User: Which surface of the bacterial ferric uptake regulation protein FurA does this 76-residue minibinder cover?

Target sequence: MSHLDPSDLLREHGLRVTRQRSAVIEVLRSEPHSRAEAVIDLVRDRADVATGGRAVSVQAVYDVLNTLTARGVVRRIQPAGAVARYELATGDNHHHAVCRSCGAMHDVECATGSAPCLDADPAPHTSGFEGFVIDEAEVIYWGLCPDCQREHSHQTAGTAGTSSTDPTEEGARP

Starting binder: PNYKDYEVVKATLEPDYEDEEEENRPNPVYDLYFTAKKDGVEEEFNILFEVDSKLSDDEKKEVAIKILKDYGLKVR

Structure prediction before any mutation:
Amino acid sequence: MSHLDPSDLLREHGLRVTRQRSAVIEVLRSEPHSRAEAVIDLVRDRADVATGGRAVSVQAVYDVLNTLTARGVVRRIQPAGAVARYELATGDNHHHAVCRSCGAMHDVECATGSAPCLDADPAPHTSGFEGFVIDEAEVIYWGLCPDCQREHSHQTAGTAGTSSTDPTEEGARP
Amino acid sequence: PNYKDYEVVKATLEPDYEDEEEENRPNPVYDLYFTAKKDGVEEEFNILFEVDSKLSDDEKKEVAIKILKDYGLKVR
């Protein structure tokens, strides 16, 4: 898939083109699933000299993230109990897998390819969300990434005789 | 953000447009970079705003000062 230029993307969403908004979009294009702090660091690292030697402020990057999220350019993903991550909105209703051990986040294709991928099919007045216009269903898959699986197996093998039948988590995370 | 009790130490105003299309709008975007101090600690901020392209540089600066005061910053 070709990438829209930041200016084209911003105009498509009815936003004025600014250096700060373009910089955030470029960071998220190259570094999806970034925390706000990482976005701030990367934006400041990449945009330092064009504005008379001044870096974009921390507050301004948060303002940009909030604006871009509100306008649907950016998607904010906050798995239960985790720090929010940001990515460019792609409109494909994809989902995410999150490693319980290290927090790694990976894209997972939506099985149906449409938004919402699970149709909430209420009778007109029998559900608690009558009258909602539903545009998204978000799914988070929780588990262990391959690297953490290897680290777990390596530790178990390296400490021969140590049981790896530790109890499974009792409370499922929401 | 809350700018209460901040005093502006210095400020720089510059255009924030990347191409002729944005530059030629009747209300191009400008970026106000400023340093403000609270409780002995200086912090850097910046605010974007649209301004009438027909204003002089001095008039644009007066708009920027008004914006800072409207947000509650102390400006000399």

Reply: It covers an arginine-rich surface made of FurA's Arg11, the stretch from Arg16 to Gln20, and the stretch from Arg54 to Gln59. The binder's Asp16, Asp19, Glu21, Glu22 and Glu50 form salt bridges with target arginines, while its third strand hydrogen-bonds to FurA around Ser57. All structures and outcomes here are computed, and none has been measured.

User: What does the first trial, N46T, do?

Reply: It scores far below the starting design. The binder's Asn46, in the third strand, hydrogen-bonds to FurA's Gln20 and Ser57, and through its backbone to Ser57 and Gln59. With threonine, the binder cannot be placed reliably. A shorter, branched side chain probably cannot reproduce the bonds of the amide.

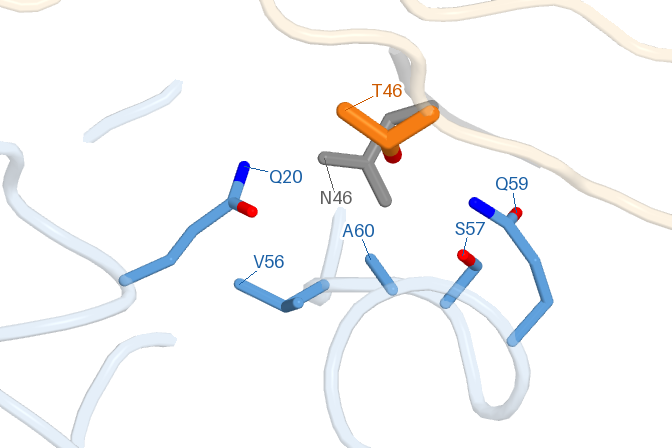
N46T laid onto the earlier pose, with the old side chain gray, the new one orange, and FurA's Gln20, Ser57 and Gln59 among the residues in blue. In every panel, a dashed line is a polar contact in that particular model; the discussion ignores those that don't recur across predictions.

User: How does R25E fare?

Reply: Predicted affinity falls relative to the start. The binder's loop residue Arg25 rests against FurA's Arg16 despite their shared positive charge. Glutamate looks like a natural partner there, yet it leaves the binding pose uncertain, so no new contacts explain the loss.

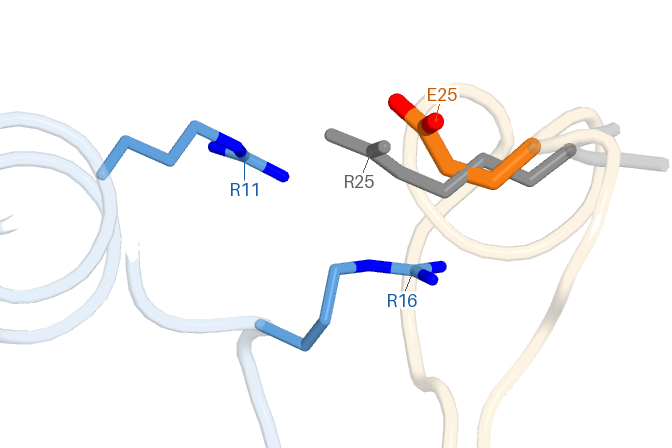
R25E beside FurA's Arg11 and Arg16.

User: What about T12Y together with E22F?

Reply: By the model, this variant is much less likely to bind than the start. The binder's Thr12, in the first strand, only grazes FurA's Arg54, whereas its helix residue Glu22 forms salt bridges with target Arg11 and Arg16 and lies against Val17. No dependable pose emerges. Losing the acid is a plausible cause, though this trial cannot separate the changes.

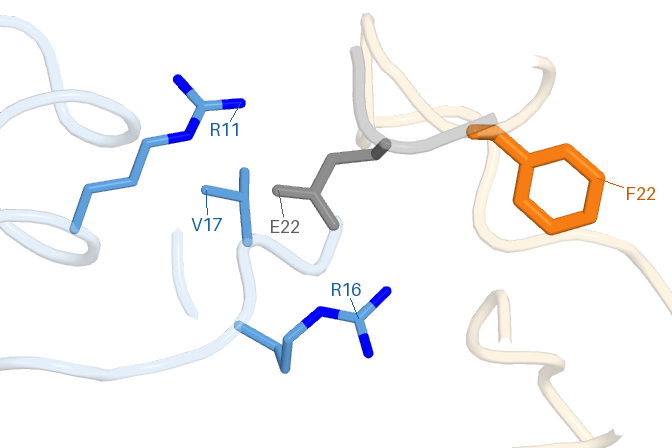
E22F overlaid on the earlier pose, with FurA's Arg11, Arg16 and Val17.

User: And Y17E?

Reply: The modelled interface deteriorates sharply. The binder's Tyr17 sits in a loop and hardly reaches FurA's Arg19, yet the glutamate variant has no settled placement. That faint contact does not explain the result. The ring may support the loop, or another acid may strain an already acidic stretch.

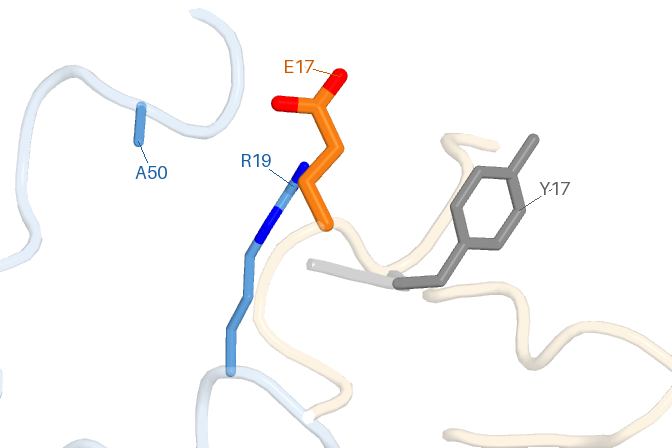
Y17E set onto the earlier pose, near FurA's Arg19 and Ala50.

User: What happens with E22Q?

Reply: It scores far below the start. Glutamine keeps roughly the shape of the binder's Glu22 but cannot form its salt bridges with FurA's Arg11 and Arg16, and the pose becomes unreliable. Because little besides charge changes, the negative charge appears to be what matters.

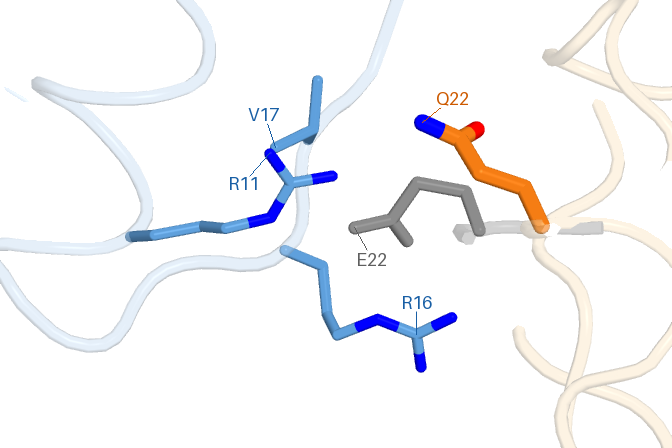
E22Q superimposed on the earlier pose, with FurA's Arg11, Arg16 and Val17.

User: How does R25I compare?

Reply: Predicted affinity falls steeply, and the start remains the best design so far. Isoleucine removes the binder's positive charge beside FurA's Arg16, but no trustworthy pose results. A short, branched hydrophobe may be a poor substitute for a long, flexible side chain against that arginine.

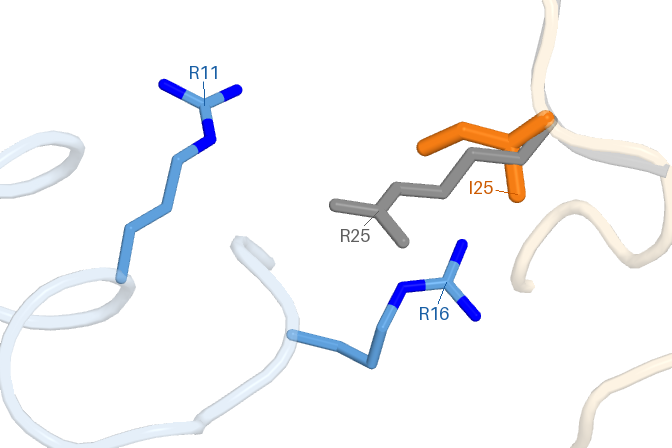
R25I laid onto the earlier pose, beside FurA's Arg11 and Arg16.

User: What do T12V and V51I do together?

Reply: The modelled interface improves, and both changes carry forward in the new best design so far. Where the binder's Thr12 only brushes FurA's Arg54, Val12 packs against it, perhaps because a methyl in place of a hydroxyl suits arginine's hydrocarbon stem. Binder loop position 51 has no lasting target contact before or after. Neither change can be credited alone.

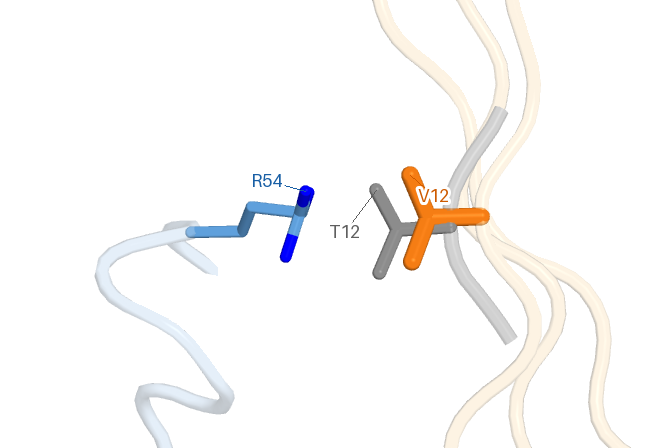
T12V next to FurA's Arg54.

User: What does R25E do on this new background?

Reply: It scores below the best design so far. The binder's Glu25 still leans on FurA's Arg16, and the like-charge pairing with target Arg11 and Arg16 is gone. However, binder Val12 loses target Arg54, and binder Asp31 loses its hydrogen bond to target Gln20. Those losses may outweigh any relief from repulsion.

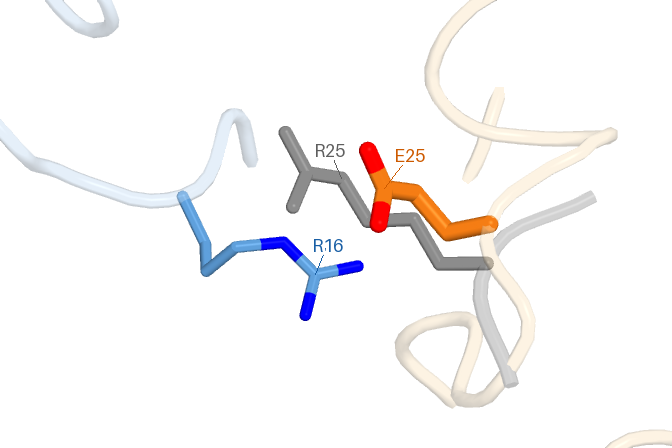
R25E against FurA's Arg16.

User: And R25I combined with F45V?

Reply: Binding becomes much less likely, by the model. Beforehand, the binder's Arg25 lies against FurA's Arg16, and its third-strand Phe45 lightly touches target Ser57 and Gln59. Afterwards, the binder's position is uncertain. R25I also does badly alone on the starting design, so the part played by F45V is unknown.

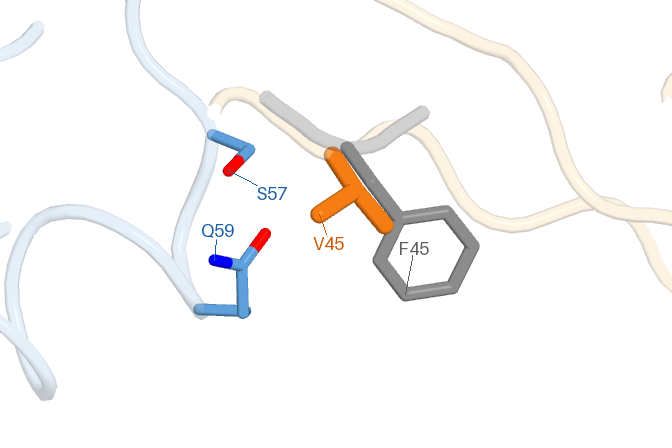
F45V overlaid on the earlier pose, with FurA's Ser57 and Gln59.

User: What comes of Y3H?

Reply: Predicted affinity falls. The binder's loop residue Tyr3 just reaches FurA's Gln59, while the smaller histidine keeps no regular contact. Binder Pro1 also loses target Gln59, and binder Glu18 replaces Asp16 against target Thr18. The tyrosine may help position the binder's amino terminus.

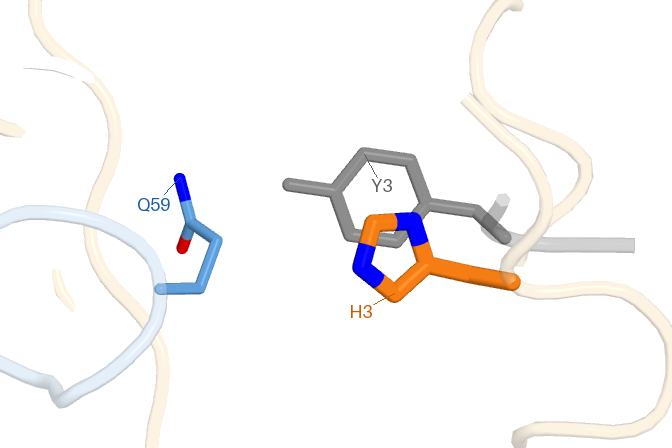
Y3H near FurA's Gln59.

User: How about V12Y?

Reply: It scores below the best design so far, so valine stays. The binder's Tyr12 still packs against FurA's Arg54, but binder Glu14 switches its salt bridge from that arginine to target Arg19. The backbone of binder Pro15 also bonds to Arg19, and binder Asn46 meets target Val56. The bulky ring seems to rearrange its neighbours, and added contacts need not mean a better fit.

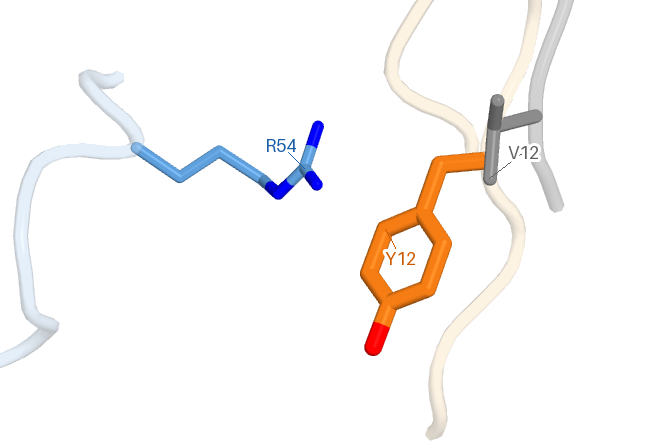
V12Y beside FurA's Arg54.

User: What does T35V do?

Reply: Predicted affinity rises, and the change is kept. Neither threonine nor valine at this second-strand binder position holds a target contact. Elsewhere, FurA's Arg54 leaves binder Val12 and Tyr33, gaining a hydrogen bond to the binder's Pro15 backbone and a salt bridge with its Asp16. Binder Tyr33 now meets target Ala55, and binder Asp31 loses target Gln20. The benefit is presumably indirect, perhaps because valine favors strands.

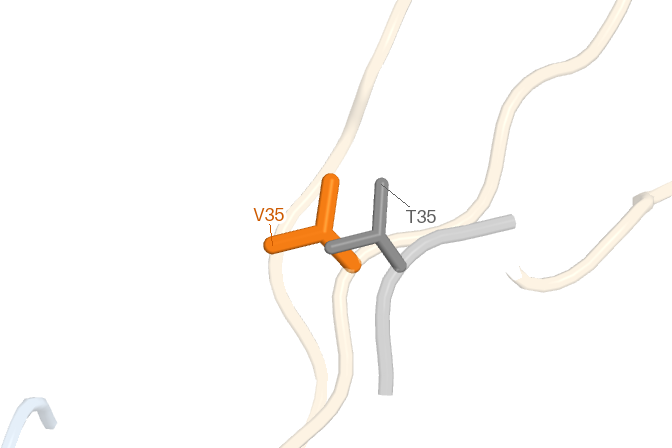
T35V, with no FurA residue close enough to be drawn.

User: What about E21D with N24G?

Reply: The modelled interface deteriorates. Both changes lie in the binder's helix. Its Glu21 packs and forms a salt bridge with FurA's Arg11, whereas the shorter Asp21 merely skims target Arg16. Binder Glu22 also loses its bridge to Arg16 and its packing on target Val17. Binder position 24 has no stable contact either way, but glycine can loosen a helix, so either change could be responsible.

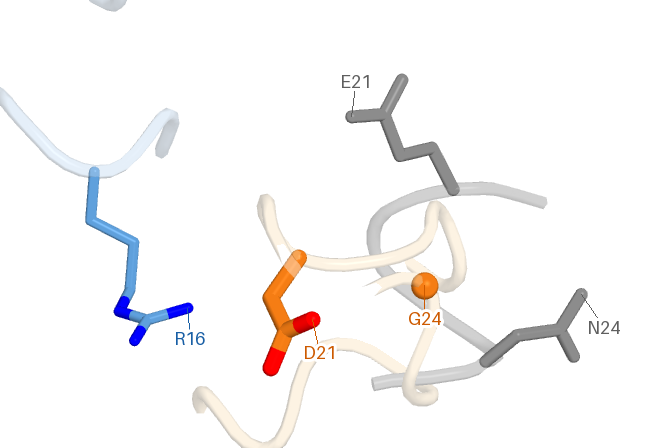
E21D and N24G near FurA's Arg16, with the old binder laid onto the new pose.

User: And E21F with F45Q?

Reply: This pair scores far below the best design so far. The binder's Phe21 still lies against FurA's Arg11 but cannot form the salt bridge. Binder Gln45 trades packing on target Gln59 for a hydrogen bond to Ser57, and the backbone of binder Asn46 loses its bond to Gln59. Separate parts of the interface are disturbed, and the blame cannot be divided.

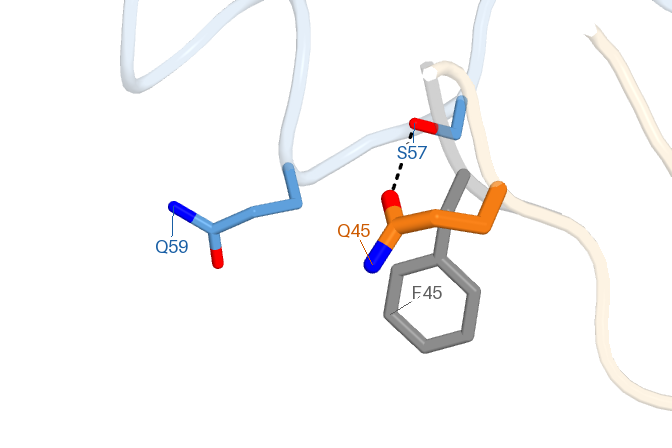
F45Q with FurA's Ser57 and Gln59.

User: How does R25E fare with Val35 in place?

Reply: The variant is less likely to bind, by the model. The binder's Glu25 keeps the packing against FurA's Arg16 without the like charge, and binder Glu22 gains a hydrogen bond to the backbone of target Val17. These contacts do not explain the decline. Possibly Arg25 balances the binder's own nearby acids.

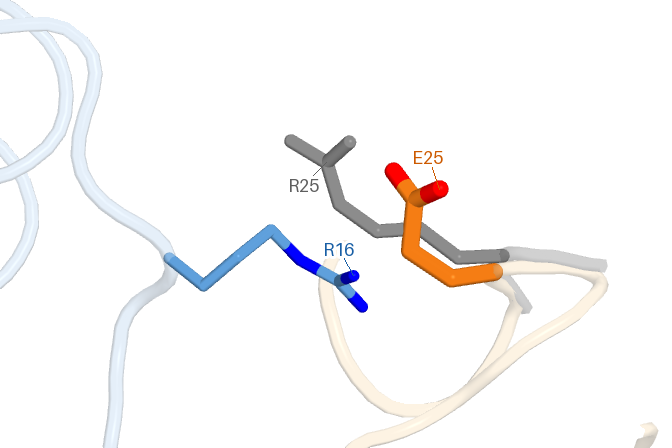
R25E alongside FurA's Arg16.

User: What is the effect of E18V?

Reply: It scores above the best design so far and carries forward. The binder's loop residue Glu18 rests on FurA's Arg19 without forming a salt bridge, while Val18 nestles against target Val17, Thr18 and Arg19. This spot appears to reward compact nonpolar packing more than charge.

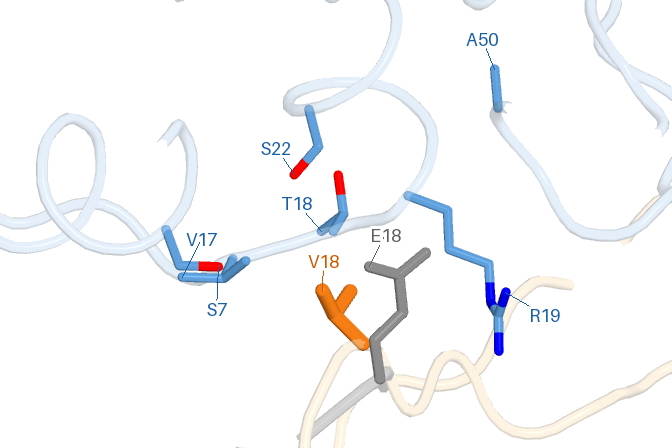
E18V among FurA's Val17, Thr18, Arg19 and Ser22.

User: What happens with D16M?

Reply: Predicted affinity falls a long way. The binder's loop residue Asp16 forms salt bridges with FurA's Arg19 and Arg54, bonds to the Arg19 backbone, and packs against Thr18 and Arg19. Methionine retains only the Thr18 contact. Binder Pro15 loses its bond to target Arg54, and binder Glu44 and Phe45 lose their packing on target Ser57 and Gln59. A new bridge from binder Glu14 to target Arg19 apparently cannot replace the small acid that links both target stretches.

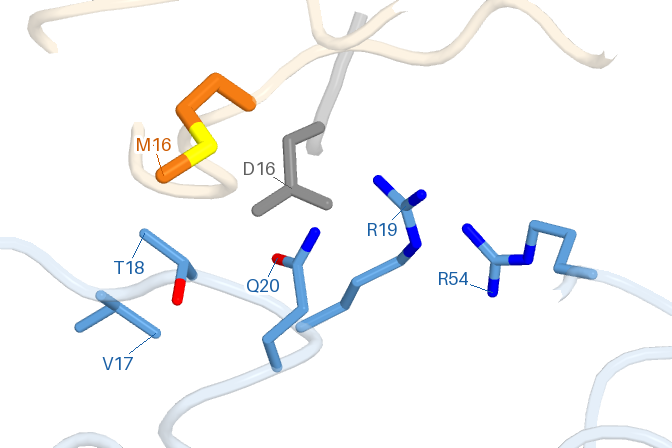
D16M with FurA's Thr18, Arg19 and Arg54.

User: And E21D together with E22M?

Reply: The modelled interface deteriorates severely. The binder's Glu21 pairs with FurA's Arg11, and its Glu22 with Arg11 and Arg16. With one shortened and the other uncharged, no convincing pose is found. This fits a need for both reach and charge, though the trial isolates neither.

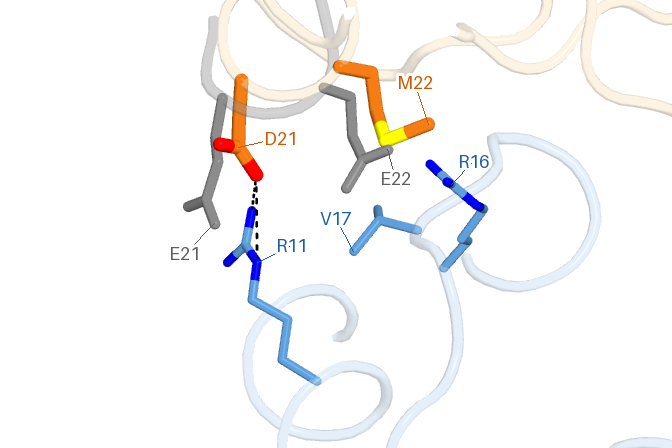
E22M and E21D laid onto the earlier pose, with FurA's Arg11, Arg16 and Val17.

User: Which design is best overall?

Reply: The one carrying T12V, E18V, T35V and V51I, which scores far above the start and has a confidently predicted interface.

Its sequence: PNYKDYEVVKAVLEPDYVDEEEENRPNPVYDLYFVAKKDGVEEEFNILFEIDSKLSDDEKKEVAIKILKDYGLKVR

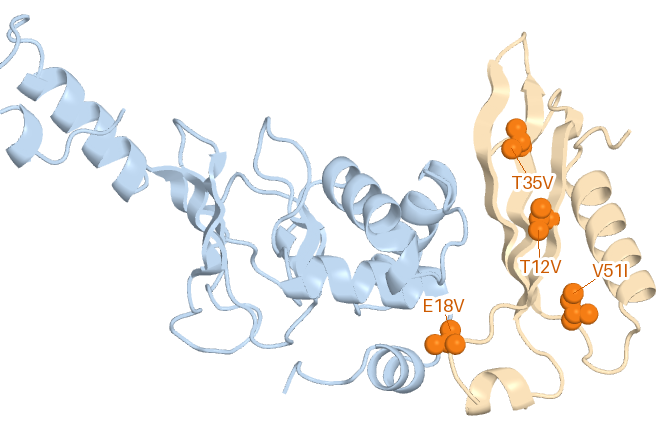
The whole final complex, with FurA pale blue, the binder pale orange, and side chains that differ from the start as orange spheres.

User: So what does this target want from a binder?

Reply: The predictions favor well-placed acids facing FurA's arginines. The clearest cases are binder Asp16, against target Arg19 and Arg54, and binder Glu22, against target Arg11 and Arg16. Binder Glu21 also seems to suit Arg11, though it changes only in pairs. The binder's Asp19, Glu44 and Glu50 form further salt bridges whose worth is untested.

On the binder's third strand, the predictions favor asparagine over threonine at 46, where it hydrogen-bonds to FurA's Ala55, Ser57 and Gln59. Binder Phe45 adds packing beside it, although no trial isolates its value. Compact valines suit binder position 18, against target Val17 to Arg19, and position 35, away from the interface. Valine is also preferred to tyrosine at binder position 12.

The changes to avoid, by the model, are removing the charge at binder positions 16 or 22, replacing the binder's Tyr3 with histidine or Tyr17 with glutamate, and swapping its Arg25 for glutamate or isoleucine. Even on this positive surface, the predictions favor acids only at particular sites, with nonpolar packing between them.